The target was an ABC transporter from Alphaproteobacteria, possibly a single domain of it.

Target sequence: MTINDTAITTPDGRILFRIARSWIENGDRVALLGANGTGKTRLVERLRAALAESDPDIRGATSLKLGYSDQALSQLDTFATPWEAVKRLSNLPDHLTRSQLAGAGVGIDAQAAPITRLSGGQRARLAMLLLRLVQPNFYLLDEPTNHLDIKGQDMLESELIEHGAACLLVSHDRAFVRAVATRIWVITGKRLVEVDDSAPIFDKLMSN

Starting binder: SEEEEEIEEEAVRVKNRIRYVIKMIEHLMRRMAKRAADGRGGSEEGRAKTAADMAKIMELMVELQELIAEYQALQAALA

Predicted complex (target, then binder):
């Protein structure tokens, strides 16, 4: 994925920050850092849109297969039931669909019920299952650990590190970022800059 | 110059690959340590998994040395 010189704006056109020519290649796991309100979510939204449609400044390979998750788990909103989600994303036979959902904590009674009836923990485990079933080569993750227990976080870390897929993630979890990220992008001074180490950035954010 | 820009971009790509290799080595080391702490490292299966992790680390260490040498050569070309 390549980003040419561009600016990230609010919906009404105000510039939040500018981006010089940048790229994310296979094996790159970029953590995006910055204070709240600097435009992290807007960048994630623009990247998702660019990979779905044409964008003048953002180019993805035609073979790119996106794995998306945001803080609200809004990717789940396009499915009525957990059963529908697994069947549409993976083509698994019925018995494997049933077992995969049960393994994610979605029992037989909930599998055909509306996703809106799931607990927050069940929604997070479902979102993780669907992300794995898509088998993405590019991950776009906005606060992916917020709803995960320690085991779920360990599984996500291993998936990201071992598969070598490209990744952009937004996270406030210092340990997760330190374990997973290979590159650090920081929004500061209305610009996106790349830095060598996340620790000083997290320290600065905590000192305020 | 255009040649210097290409060397600078290649140096960045090599540095990014170095970071990827280091993160994989660290991950494998954590996985081996966790297996040992959980008491699973002594079984036949645990020993086989630990041996596979060690073999991969050794392979990655060779790649890392090659990448560091390549990075240093690119930096020298810019000096």
């Amino acid at each position: 994925m390549t980003i040419n010189d561009t600016a990230i704006t609010t919906p009404d056109g105000r510039i939040l920050f500018r981006i010089a020519r940048s790229w994310i290649e296979n094996g790159d796991r970029v953590a995006l850092l910055g204070a709240n309100g600097t435009g992290k979510t807007r960048l994630v939204e623009r990247l998702r849109a660019a990979l779905a449609e044409s964008d003048p400044d953002i180019r993805g390979a035609t073979s790119l297969k996106l794995g998306y998750s945001d803080q609200a788990l809004s990717q789940l909103d396009t499915f009525a039931t957990p059963w529908e989600a697994v069947k549409r994303l993976s083509n698994l036979p019925d018995h494997l669909t049933r077992s995969q959902l049960a393994g994610a904590g979605v029992g037989i009674d909930a599998q055909a019920a509306p996703i809106t009836r799931l607990s927050g923990g069940q929604r997070a485990r479902l979102a993780m299952l669907l992300l794995r079933l898509v088998q993405p080569n590019f991950y776009l993750l906005d606060e992916p650990t917020n709803h995960l227990d320690i085991k779920g976080q360990d599984m996500l870390e291993s998936e990201l590190i071992e598969h070598g897929a490209a990744c952009l993630l937004v996270s406030h979890d210092r340990a997760f970022v330190r374990a997973v990220a290979t590159r650090i992008w920081v929004i500061t001074g209305k610009r996106l800059v790349e830095v060598d180490d996340s620790a000083p950035i997290f320290d600065k954010l905590m000192s305020n | 110059s255009e040649e210097e820009e290409e060397i600078e971009e290649e140096a960045v790509r090599v540095k990014n690959r170095i970071r990827y290799v280091i993160k994989m080595i660290e991950h494998l080391m954590r996985r081996m340590a966790k297996r040992a702490a959980d008491g699973r490292g002594g079984s036949e299966e645990g020993r086989a998994k630990t041996a596979a992790d060690m073999a991969k680390i050794m392979e990655l260490m060779v790649e890392l040395q090659e990448l560091i040498a390549e990075y240093q050569a690119l930096q020298a070309a810019l000096a």

Every structure and outcome here was a computer prediction, with nothing measured at the bench.

The first mutant changed the binder's M to Q at position 24, R to K at position 30 and R to K at position 31, and was a far poorer predicted binder than the starting baseline. M24 had rested against target I161, R30 had grazed I161 and A179, and R31 had formed a salt bridge with E162. The mutant could not be placed reliably on the target. Making a hydrophobic contact polar may have hurt, but no substitution was tested alone.

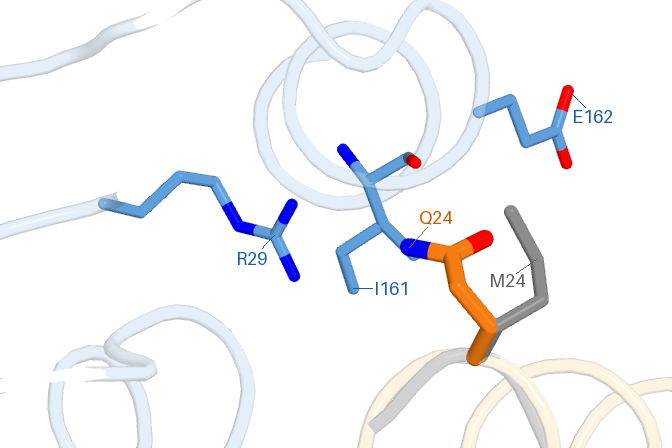
M to Q at position 24, overlaid on the baseline pose near target I161 and E162, with the old side chain gray, the new one orange and target residues blue. Each close-up shows one of several predicted models, with close polar atoms joined by dashes; only those that persist from model to model count as bonds in the text.

Changing K to Y at position 15, R to K at position 19 and Y to F at position 20 was predicted to diminish binding sharply. In the baseline, K15 paired with target D196, R19 with E194 and D196, and Y20 lay against G27 and G164. No trustworthy complex emerged, possibly because the acidic target residues lost one positive partner and had another shortened.

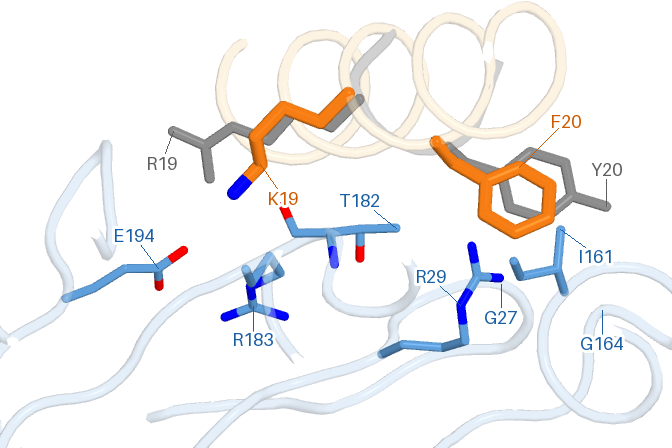
Y to F at position 20 and R to K at position 19, overlaid on the baseline pose near target G27, T182 and E194.

V to L at position 12 gave a better predicted binder and became the baseline. Both side chains leaned on target W23. The longer leucine may have fitted the indole ring better, or helped because it favors a helix more than valine does.

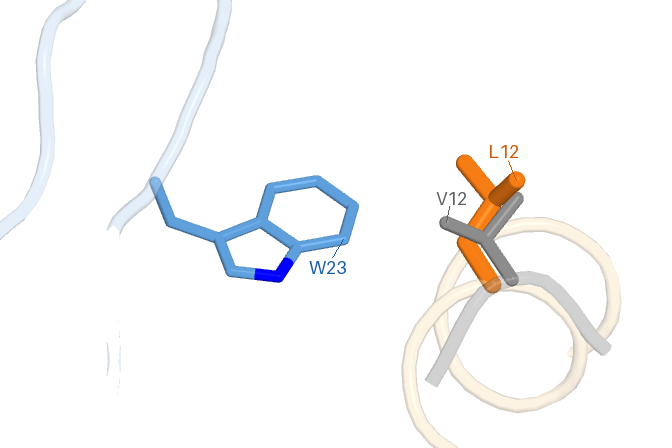
V to L at position 12, beside target W23.

N to G at position 16 was expected to reduce affinity greatly. Asparagine had sat against target R183, whereas glycine made no lasting contact, and binder K23 also lost touch with target T182. Contacts gained by binder R19 and Y20 did not compensate. Glycine probably left a gap, and may have loosened the first helix, which carried the interface.

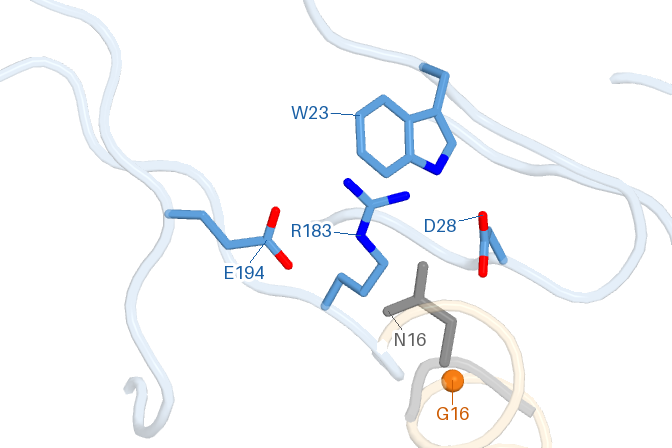
N to G at position 16, with target W23, R183 and E194.

With N to W at position 16, predicted binding was about unchanged, and asparagine stayed. The large ring reached target W23, R183 and E194 and hydrogen-bonded to E194. Neighboring contacts shifted both ways: binder R19, for instance, gained a hydrogen bond to the backbone of target D196 but lost its salt bridge with E194. Gains and losses may have canceled.

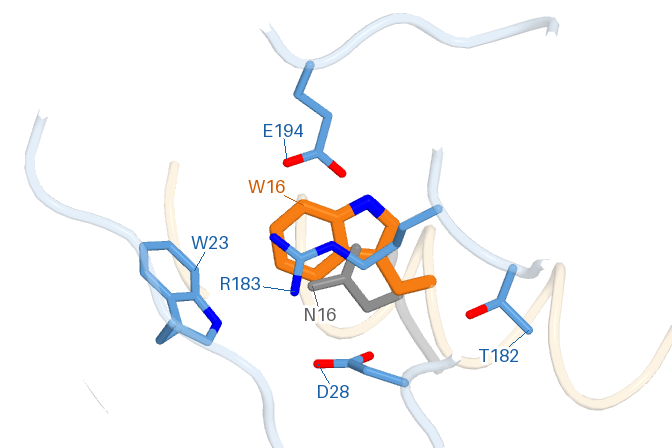
N to W at position 16, among target W23, R183 and E194.

R to A at position 13 made a much poorer predicted binder. The arginine had lain against target W23 and paired with E25, despite sitting near the target's positive R21. With alanine there was no dependable placement, suggesting that those contacts anchored the helix.

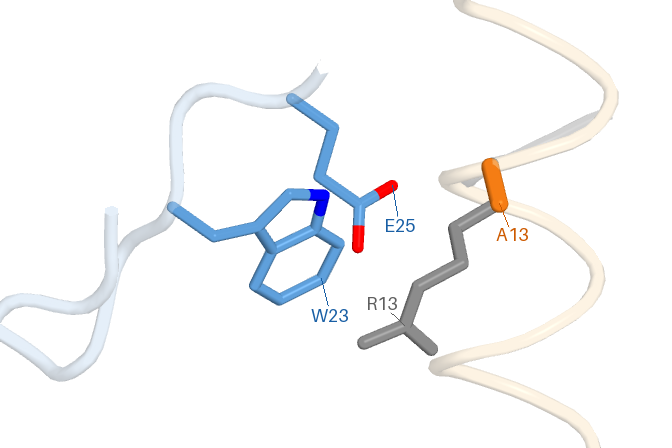
R to A at position 13, overlaid on the baseline pose by target W23 and E25.

Combining R to E at position 13 with Y to F at position 20 was predicted to diminish binding severely. The mutant's position on the target was uncertain, but glutamate would have replaced the attraction to target E25 with repulsion. That seemed a likelier cause than losing the hydroxyl of Y20, which had touched target G27.

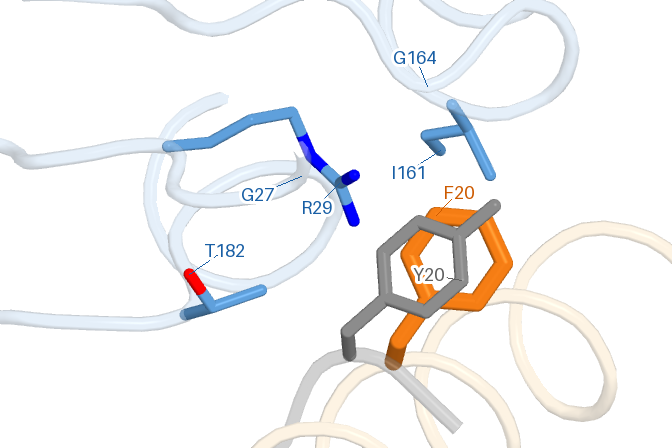
Y to F at position 20, near target G27, R29 and G164.

The next mutant carried E to D at position 9, N to Y at position 16 and M to E at position 61. It was expected to enhance affinity, and all three substitutions entered the baseline. D9 preserved the contacts with target R21 and W23, while position 61, on the second helix, had no stable target contact before or after. Y16 extended beyond target R183 to touch W23 and hydrogen-bond with E194. Elsewhere, binder E5 picked up target R21, and binder R19 traded its salt bridges with E194 and D196 for one with D197 and a hydrogen bond to the T182 backbone. Tyrosine was a plausible contributor, though this mutant could not establish that.

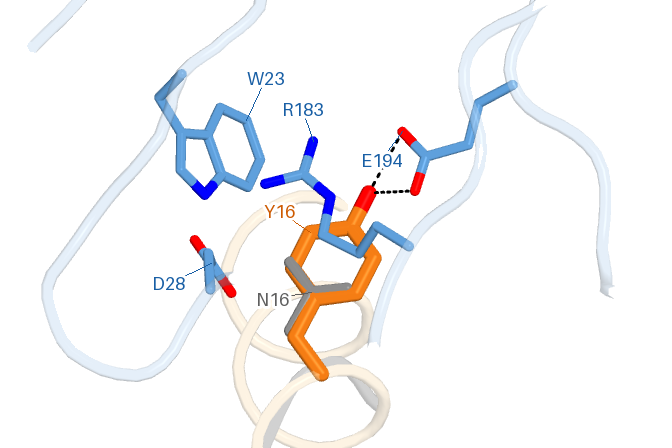
N to Y at position 16, with target W23, R183 and E194.

L to A at position 12 left expected affinity much the same, so leucine was retained. Alanine still touched target W23, although binder R19 lost its hydrogen bond to target T182. Bulk seemed unnecessary in this background. Alanine and leucine both favor helices more than valine, which could account for both results at this position.

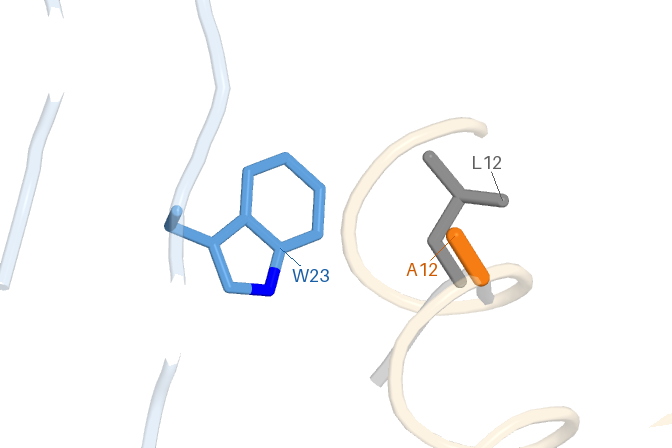
L to A at position 12, next to target W23.

A far poorer predicted binder resulted from D to E at position 9, R to Y at position 13 and R to M at position 31. No convincing complex was found. Glutamate at position 9 had paired with target R21 in earlier designs, so suspicion fell on removing the arginines, whose salt bridges to target E25 and E162 neutral side chains could not replace.

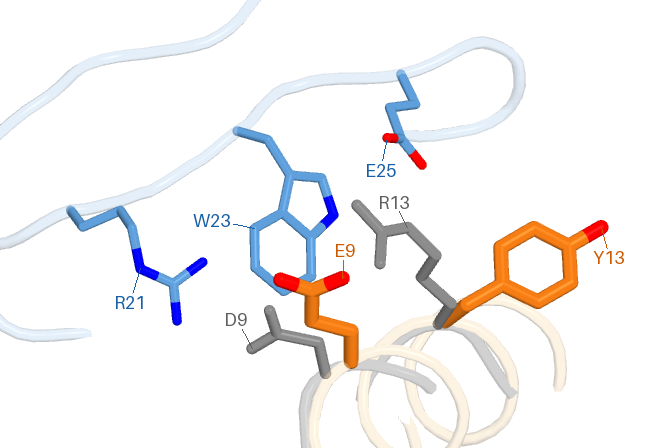
R to Y at position 13 and D to E at position 9, overlaid on the baseline pose near target R21, W23 and E25.

Together, R to N at position 19 and K to R at position 34 were predicted to boost binding, and both were carried forward. N19 gave up the salt bridge to target D197 but still nestled against T182 and hydrogen-bonded to its backbone. R34 engaged both target D154 and E157, where lysine had reached only D154. Arginine's broad charged tip suits such a pair of carboxylates, although either substitution might have supplied the gain.

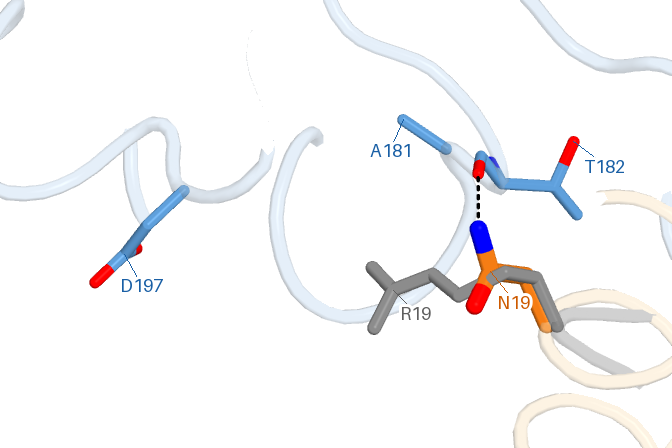
R to N at position 19, with target A181, T182 and D197.

R to L at position 13 was expected to reduce affinity steeply, leaving no reliable binding arrangement. Leucine could in principle have covered target W23 as arginine had, but it offered no charge for E25. Hydrophobic surface alone was apparently insufficient.

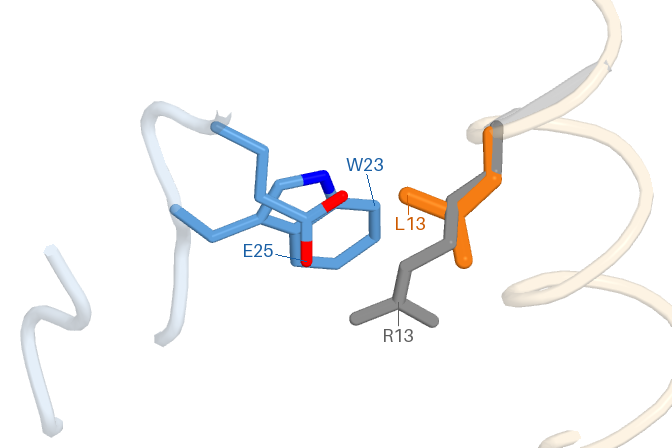
R to L at position 13, overlaid on the baseline pose beside target W23 and E25.

Reverting Y to N at position 16 produced a much poorer predicted binder. Asparagine touched only target R183, giving up W23 and the hydrogen bond to E194. This single substitution isolated the value of tyrosine in the current baseline. The contacts did not explain why tryptophan, with the same partners, had brought no gain in an earlier one.

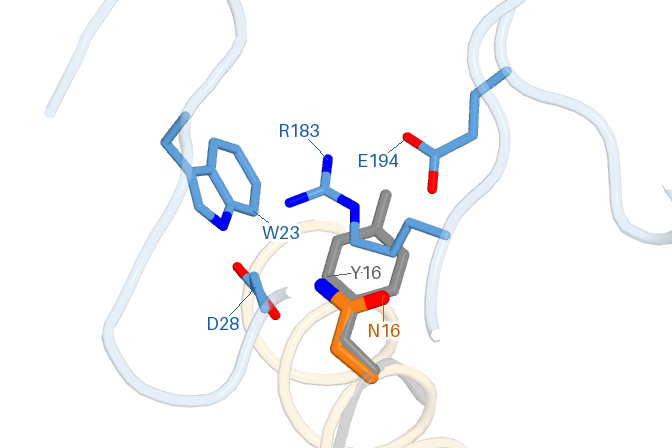
Y to N at position 16, near target W23, R183 and E194.

Y to E at position 20 plus T to N at position 50 made little difference to predicted binding, and neither was kept. Glutamate met target G27 as tyrosine had, suggesting that the ring was dispensable. Position 50, on the second helix, made no consistent contact in either form.

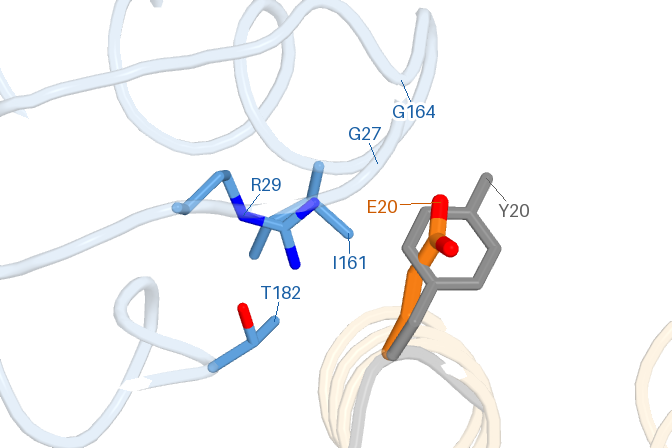
Y to E at position 20, with target G27, R29 and G164.

When Y to E at position 20 came with R to K at position 31 and E to A at position 66, expected affinity held roughly level and the baseline stood. E20 again touched target G27, K31 maintained the salt bridge to target E162, and position 66 stayed out of the interface. Lysine's tolerance here hinted that the first mutant's trouble lay at position 24 or 30.

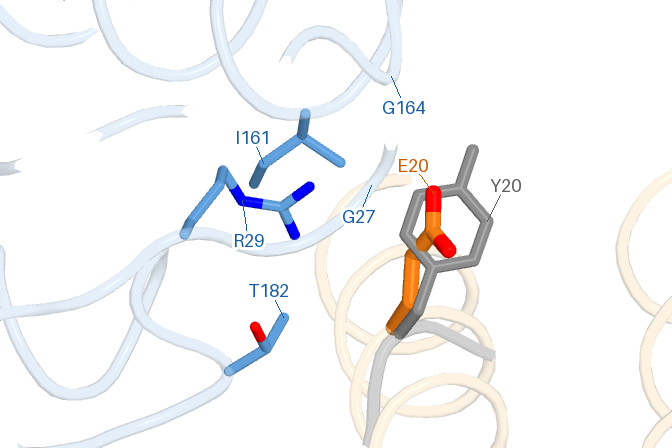
Y to E at position 20 in this mutant, near target G27, I161 and T182.

E to P at position 44 was essentially neutral for predicted binding and was not adopted. Neither residue made sustained contact with the target. Proline often disrupts helices, but may have been tolerated because it sat near the start of the second one.

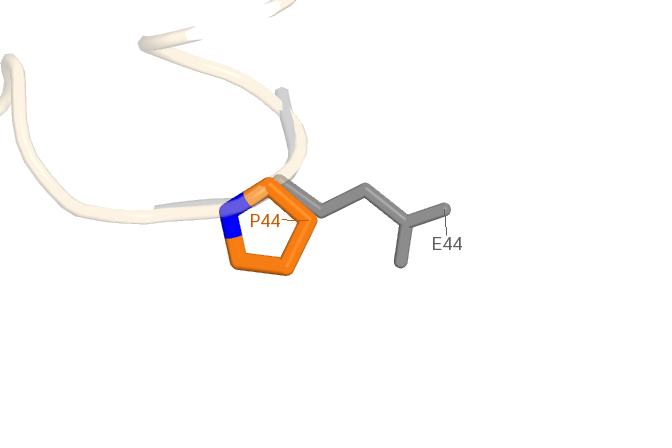
E to P at position 44, with the old binder overlaid on the new pose and no target residue close enough to draw.

The best design overall was the mutant that introduced N19 and R34, which also carried D9, L12, Y16 and E61. It was a far better predicted binder than the start, with a confidently modeled interface.

Final binder: SEEEEEIEDEALRVKYRINYVIKMIEHLMRRMARRAADGRGGSEEGRAKTAADMAKIMELEVELQELIAEYQALQAALA

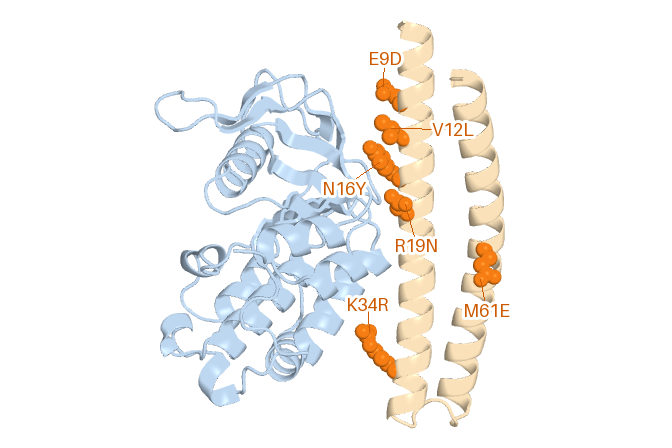
The whole final complex, with the target pale blue, the binder pale orange and side chains that differ from the start as orange spheres.

The predictions favored one long binding helix with two key residues beside target W23. Position 13 needed arginine, which also paired with target E25, and every mutant replacing it fared far worse. Position 16 did best with tyrosine, spanning target W23, R183 and E194, while glycine or a return to asparagine was costly. Nearby, position 12 suited leucine or alanine, and acidic residues at positions 5 and 9 matched target R21.

Further along, the favored design set binder K15 against target D196, N19 against the T182 backbone, and M24 and H27 against I161. Binder R30, R31 and R34 met the target's acidic D154, E157 and E162, though none of these pairings was tested alone. Position 20 accepted glutamate, and the sampled second-helix positions appeared permissive. Above all, the predictions argued against removing the positive charge at position 13 or shrinking the side chain at position 16.